A nanobody against a DUF5666 domain-containing protein

The surface that this nanobody covered on its target, a DUF5666 domain-containing protein, was a largely hydrophobic patch of beta strands and neighbouring loops that included the N-terminus of the chain shown. It offered aromatic and aliphatic side chains for packing, and exposed backbone for hydrogen bonding. All structures and binding outcomes described here were computed, not measured.

The target sequence, possibly a single domain of the protein: MALYQFKSIISNNIGDSATDVYTVPAAKKSIIIGCSIANITKGNLPAEVKLVKADATEIHLALSTKIKGGTTTDFLAGKKLVMEAGDKINITGKVANGLDCVLSVLEDVD

The starting nanobody: QVQLVESGGGLVQAGGSLRLSCAASGSSYDAFQMGWYRQAPGKQRELVATIVLDLLIDYADSVKGRFTISRDNAKNTVYLQMNSLKPEDTAVYYCRHSVIGGGSQVAYWGQGTQVTVSS

Here is the predicted structure of the unmutated complex.
Amino acid sequence: MALYQFKSIISNNIGDSATDVYTVPAAKKSIIIGCSIANITKGNLPAEVKLVKADATEIHLALSTKIKGGTTTDFLAGKKLVMEAGDKINITGKVANGLDCVLSVLEDVD
Amino acid sequence: QVQLVESGGGLVQAGGSLRLSCAASGSSYDAFQMGWYRQAPGKQRELVATIVLDLLIDYADSVKGRFTISRDNAKNTVYLQMNSLKPEDTAVYYCRHSVIGGGSQVAYWGQGTQVTVSS
């Protein structure tokens, strides 16, 4: 029987390789209530953000959204995202070590 | 501070219905999870139903299809509609709210409301 906890999932120095920053635990559900990605470089930098379902279906939350250098962007625009077991958030930048990400998550811990 | 007050319990015949309410007293706060638990005499308290935000609902197997949880965020109130009641549903029913307060997660409990189902 599900009991949820509010937590932050932190991923730093995301580069130009596709990176799974969060995977929903087996037999659990999660709600993502924030997805903040910061460009930690001085130039504008695109970010690709995907929801990858357990069956490998990919849904872009952002194909190539440009983040102004030194700023952060919320990729959920204040909406909430329900994720099922095995679903992932995947992020790709265009330069090595260009992005930091904080996910705000309600996660089933029971 | 914050107190949760259950109402709507009582005596009902098997097959009947009751609707429980649980309202928070005090200043506004936003619970991210609300739920109902029950405790029958001589048994441990068990989770009956939960709702997370307005998005994820879960039920104990023994009540699926008969009970419906809902919430009214404007009133910080959680409800439990109980249909097709059975004598086995006899228990004290407690509500629980989970909130973020002062940078940490806190749970509040109600005092409980008696539900008695006669055969």

Residues are numbered sequentially along each chain, not by an antibody scheme. In the starting model, the binder's CDR2 residues Val52, Leu53, Leu55 and Leu56 clustered around target Ile31. In CDR1, Phe32 lay against target Tyr4 and Leu106, while Gln33 hydrogen-bonded to the backbone of target Ala2 and Tyr4. In CDR3, Ile100 rested on target Phe6, and Gln105 bonded to the backbone of target Tyr4 and Phe6. Framework Leu47 covered target Met1. Each step mutated the best design so far, the incumbent, and was compared with it.

Step 1. V106A+A107D gave a far poorer predicted binder than the starting design. Neither CDR3 residue had been in steady contact with the target, yet the variant could not be placed on it with confidence. The contacts did not explain the loss, and the starting design remained the incumbent.

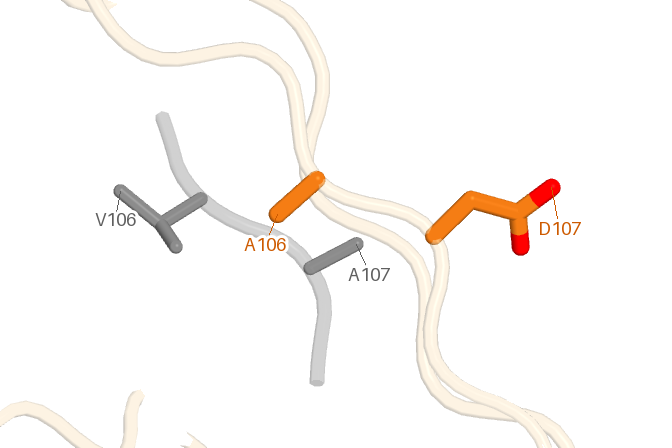
V106A+A107D, with no target residue near enough to draw; in the close-ups, old side chains are gray, new ones orange and target residues blue. Here and below, any dashes link polar atoms that lie close in one sampled model; the discussion ignores those that don't recur across predictions.

Step 2. With F32L+L55N, the nanobody was much less likely to bind, by the model. Binder Phe32 had lain against target Tyr4 and Leu106, and binder Leu55 against target Ile31, Lys80 and Val82. The variant had no reliable pose. Shrinking the ring to a leucine while putting a polar amide on the aliphatic patch may have removed too much hydrophobic packing.

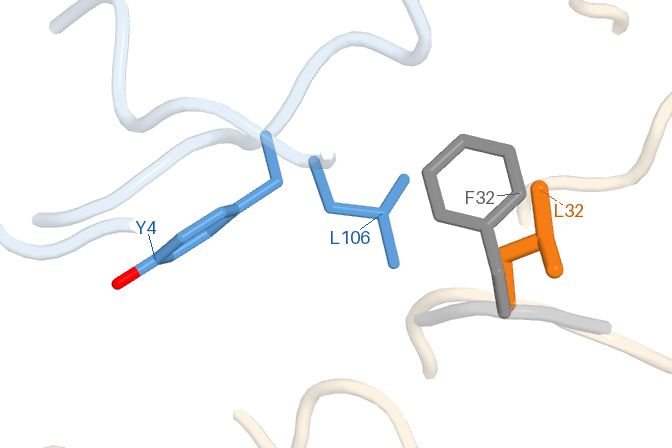
F32L beside target Tyr4 and Leu106, with the variant laid onto the earlier design's pose.

Step 3. L53M+L56W made a much poorer predicted binder. Binder Leu53 had contacted target Ile31, Lys80 and Leu106, while Leu56 had sat among target Tyr4, Lys29, Ile31 and Val82. Both replacements were hydrophobic, but no convincing complex emerged. Shape probably mattered too, since methionine is more flexible than leucine and tryptophan much bulkier.

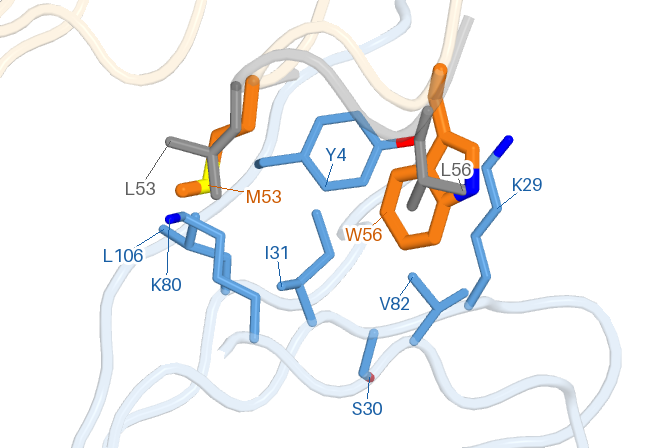
L53M+L56W among target Tyr4, Lys29, Ile31, Lys80, Val82 and Leu106.

Step 4. V52H+L55R left the design far less likely to bind, by the model. Binder Val52 had fitted against target Tyr4 and Ile31, with binder Leu55 also covering that isoleucine. The variant's position on the target was uncertain. A polar ring and a positive charge plausibly suited this greasy surface badly, particularly with target Lys80 nearby.

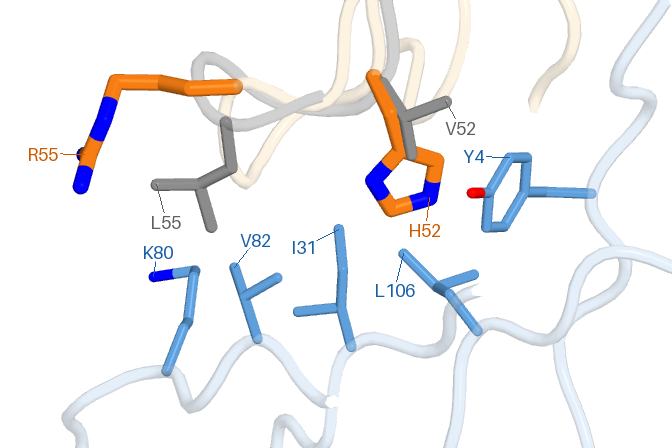
V52H+L55R superposed on the earlier design's pose, with target Tyr4, Ile31, Lys80, Val82 and Leu106.

Step 5. The F32I+Q33S variant was a far poorer predicted binder. Alongside the aromatic packing of binder Phe32, Gln33 had leaned on target Tyr4 and bonded to the backbone of target Ala2 and Tyr4. Serine was probably too short for those bonds, and isoleucine lacked the flat face of a ring, although there was no dependable pose in which to check either idea.

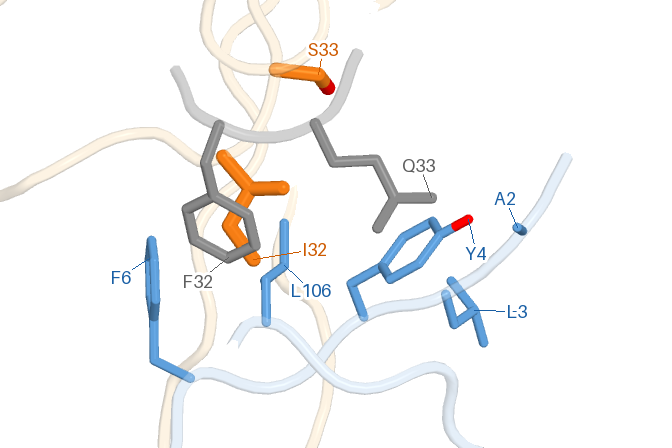
F32I+Q33S with target Ala2, Leu3, Tyr4, Phe6 and Leu106.

Step 6. L55F+L56R made binding much less likely, by the model. Both binder leucines had covered target Ile31 and Val82, and without them the nanobody found no well-defined placement. Arginine at 56 may have brought charge onto that patch and close to target Lys29, but its effect could not be separated from that of the larger residue at 55.

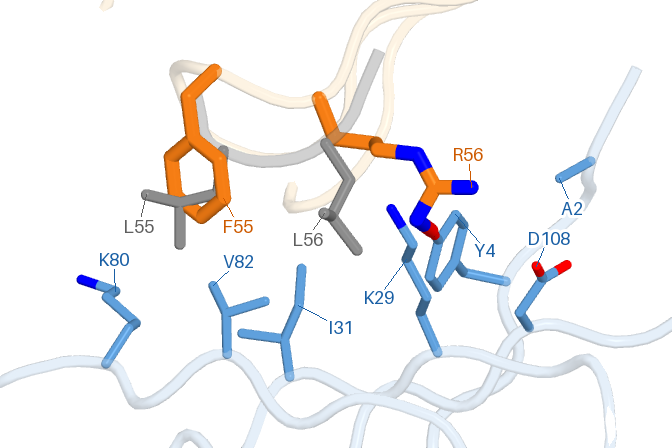
L55F+L56R with target residues including Tyr4, Lys29, Ile31, Lys80 and Val82.

Step 7. L56F+Y59H produced a better predicted binder, which became the incumbent. Binder Phe56 kept the leucine's contacts with target Tyr4, Ile31 and Val82 but not Lys29. His59 grazed target Met1, where the tyrosine had made no steady contact. Elsewhere, binder Gln33, Val52 and Leu55 lost their packing against target Tyr4, Ile31 and Val82, respectively. A phenyl ring may have suited the hydrophobic patch, but the contacts did not clearly explain the gain, and neither mutation was tested alone.

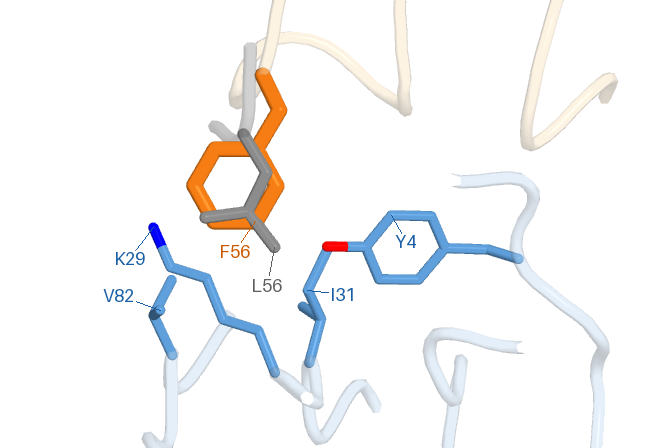
L56F with target Tyr4, Lys29, Ile31 and Val82.

Step 8. H59Y+S104E was a poorer predicted binder than the new incumbent. The restored binder Tyr59 brushed target Met1 much as histidine had. Glu104 lost the serine's faint contact with target Phe6, and binder Phe32, which lay on that ring in the incumbent, came away from it. Thinner coverage of target Phe6 may have been the cost.

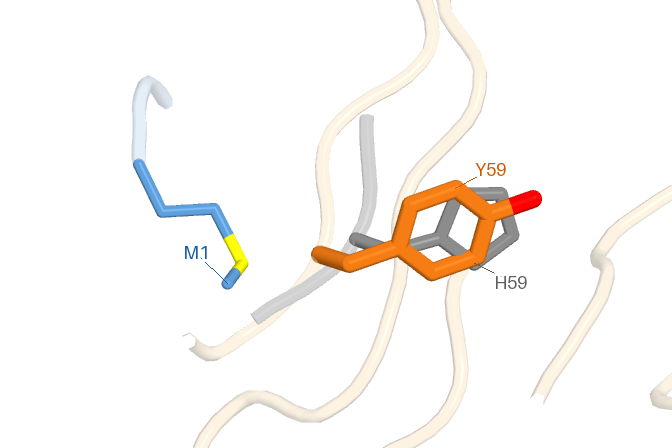
H59Y beside target Met1.

Step 9. G103N+A107D made the nanobody more likely to bind, by the model, and both mutations were carried forward. Binder Gly103 had only skimmed target Phe6, whereas Asn103 also reached lightly to target Ser8, a plausible partner for an amide. Binder Leu47 gained packing on target Leu3, while binder Gln33 lost its own contact with that leucine and its bond to the target Ala2 backbone. Asp107 made no steady contact, but its presence here showed that A107D, part of step 1, could be tolerated in another setting.

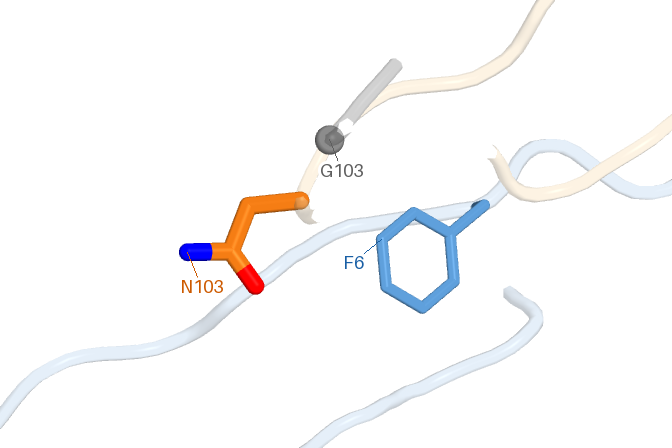
G103N beside target Phe6.

Step 10. I57T+G101E yielded a better predicted binder and took over as the incumbent. Neither binder position contacted the target steadily, before or after. The one gain was that binder Val52 settled back against target Ile31. Both replacements were more polar and may have acted indirectly, through the conformation of their loops.

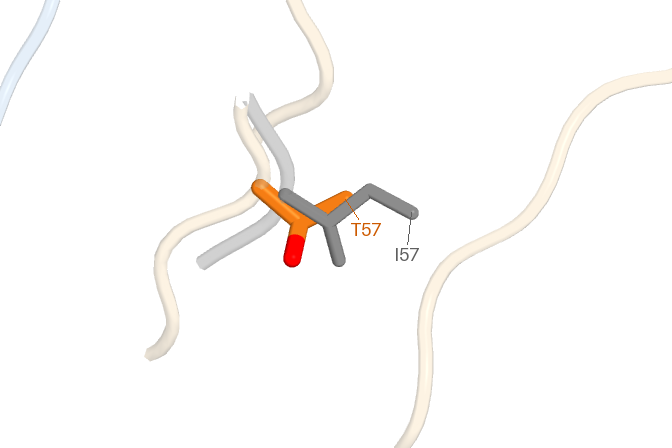
I57T, with no target residue close enough to be drawn.

Step 11. With V52F+D58T, binding became far less likely, by the model. Binder Val52 had nestled against target Tyr4 and Ile31, and Asp58 had lain along target Met1 while hydrogen-bonding to the backbone of target Ala2. No trustworthy pose remained. Together with step 4, this suggested little room for a ring at 52, though losing the aspartate's bond could also have been responsible.

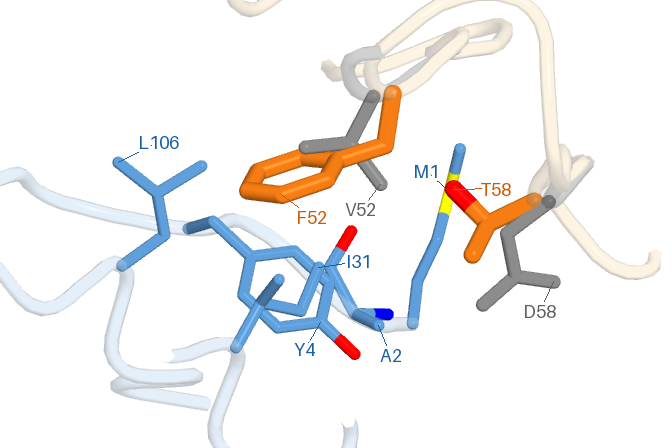
V52F+D58T laid onto the earlier design's pose, with target Met1, Ala2, Tyr4, Ile31 and Leu106.

Step 12. A31P+G102Y resulted in a poorer predicted binder. Neither binder position had a lasting target contact in either form, yet binder Val52 and Leu55 both came off target Ile31. Adding a proline and removing a glycine each restrict the backbone, so altered loops might have shifted how the nanobody sat.

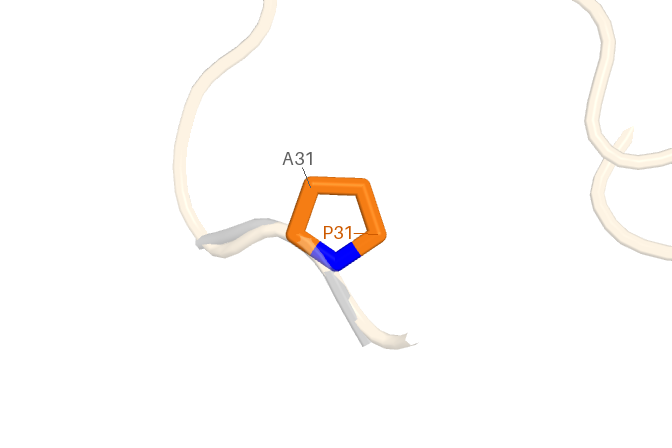
A31P, with no target residue within drawing distance.

Step 13. The A31P+S104E variant was less likely to bind than the incumbent, by the model. Binder Pro31 made no steady contact, and Glu104 grazed target Phe6 as the serine had. Binder Val52 and Leu55 again lost target Ile31. The same loss in both proline variants pointed to A31P, although it was never tested alone.

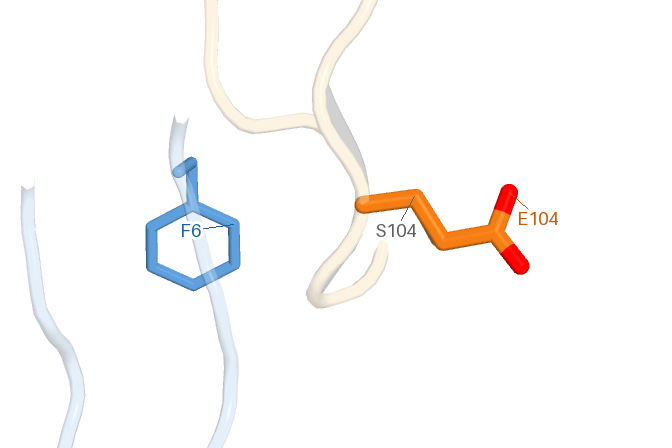
S104E beside target Phe6.

Step 14. S104E+V106A was about as likely to bind as the incumbent, by the model, and was not kept. Binder residue 104 retained its glancing contact with target Phe6, and 106 still had no steady partner. Unless the two mutations offset each other, both were tolerated here, which shifted suspicion toward H59Y in step 8 and A31P in step 13.

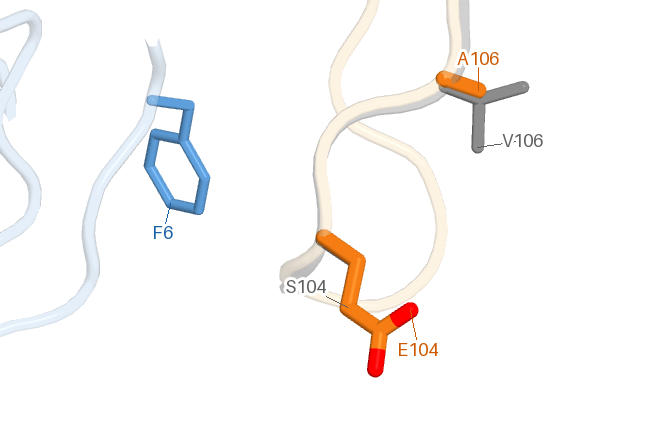
S104E+V106A with target Phe6.

Step 15. S28D+D30E gave neither a better nor a poorer predicted binder, so the incumbent stood. These CDR1 positions had no consistent target contact before or after, which was probably why an added charge and a longer acidic side chain made little difference.

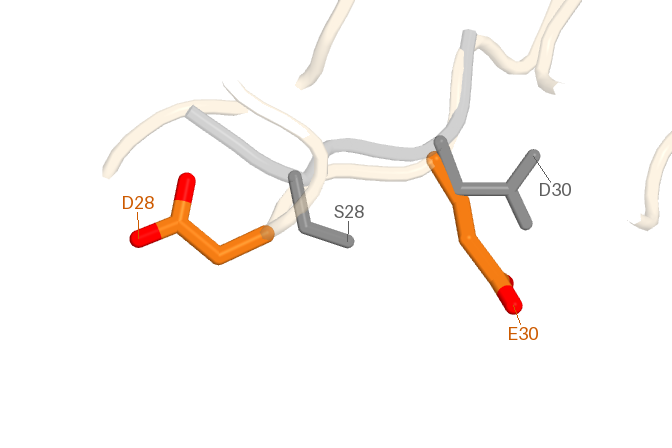
S28D+D30E, with no target residue near enough to show.

Step 16. Q33Y+I100W was a much poorer predicted binder. In the incumbent, binder Gln33 lay against target Tyr4 and bonded to its backbone, while Ile100 rested on target Phe6. The variant could not be positioned reliably. Two large rings may have crowded this strand, and tyrosine, like serine in step 5, lacked the glutamine's amide.

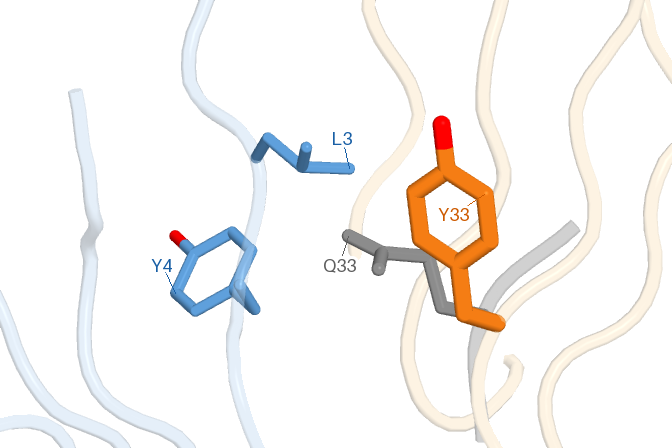
Q33Y with target Leu3 and Tyr4.

Step 17. I100Y+N103I left the nanobody less likely to bind, by the model. Binder Tyr100 still covered target Phe6. Binder Asn103, however, had formed a hydrogen bond to target Ser8 in the incumbent, and Ile103 only brushed that serine and target Phe6. Losing the polar partner was the simplest explanation, though the tyrosine may have contributed.

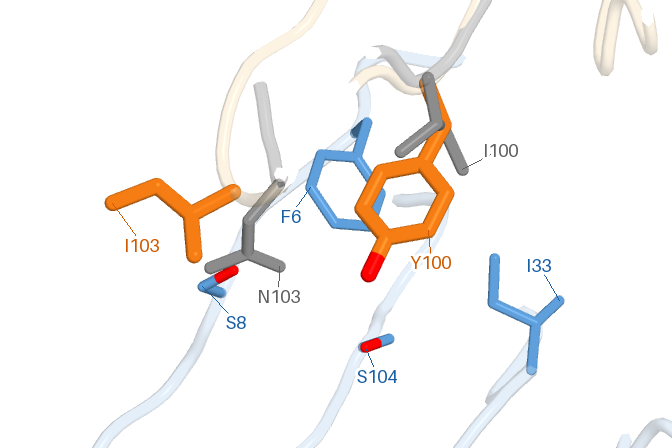
I100Y+N103I with target Phe6, Ser8, Ile33 and Ser104.

The best design overall was the incumbent from step 10, carrying L56F+I57T+Y59H+G101E+G103N+A107D. It was a far better predicted binder than the starting nanobody, and its interface was modelled with confidence.

Its sequence: QVQLVESGGGLVQAGGSLRLSCAASGSSYDAFQMGWYRQAPGKQRELVATIVLDLFTDHADSVKGRFTISRDNAKNTVYLQMNSLKPEDTAVYYCRHSVIEGNSQVDYWGQGTQVTVSS

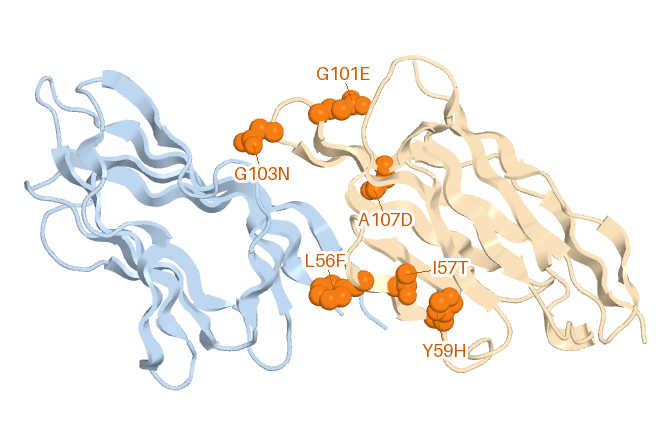
The whole final complex, with the target pale blue, the binder pale orange and the side chains that differ from the start as orange spheres.

On this target, the predictions favored a hydrophobic CDR2 cluster around target Ile31, made of a compact Val52, leucines at 53 and 55, and Phe56. Between them, these also reached target Tyr4, Lys80, Val82 and Leu106. Binder Phe32 and Ile100 supplied aromatic and aliphatic cover for target Phe6, and binder Leu47 lay on target Met1 and Leu3.

The favored design also ran polar side chains along the target's N-terminal stretch. Binder Thr50 and Asp58 bonded to the target backbone at Ala2, binder Gln33 at Tyr4 and binder Gln105 at Phe6, while binder Asn103 bonded to target Ser8. Acidic residues were tolerated at several peripheral binder positions.

Because mutations came in pairs, the cautions about single positions remained inferences. The predictions argued against polar or charged residues in the binder's CDR2 cluster, rings at 52, tryptophan at 56 or 100, proline at 31, and giving up the ring at 32 or the hydrogen-bonding side chains at 33, 58 and 103.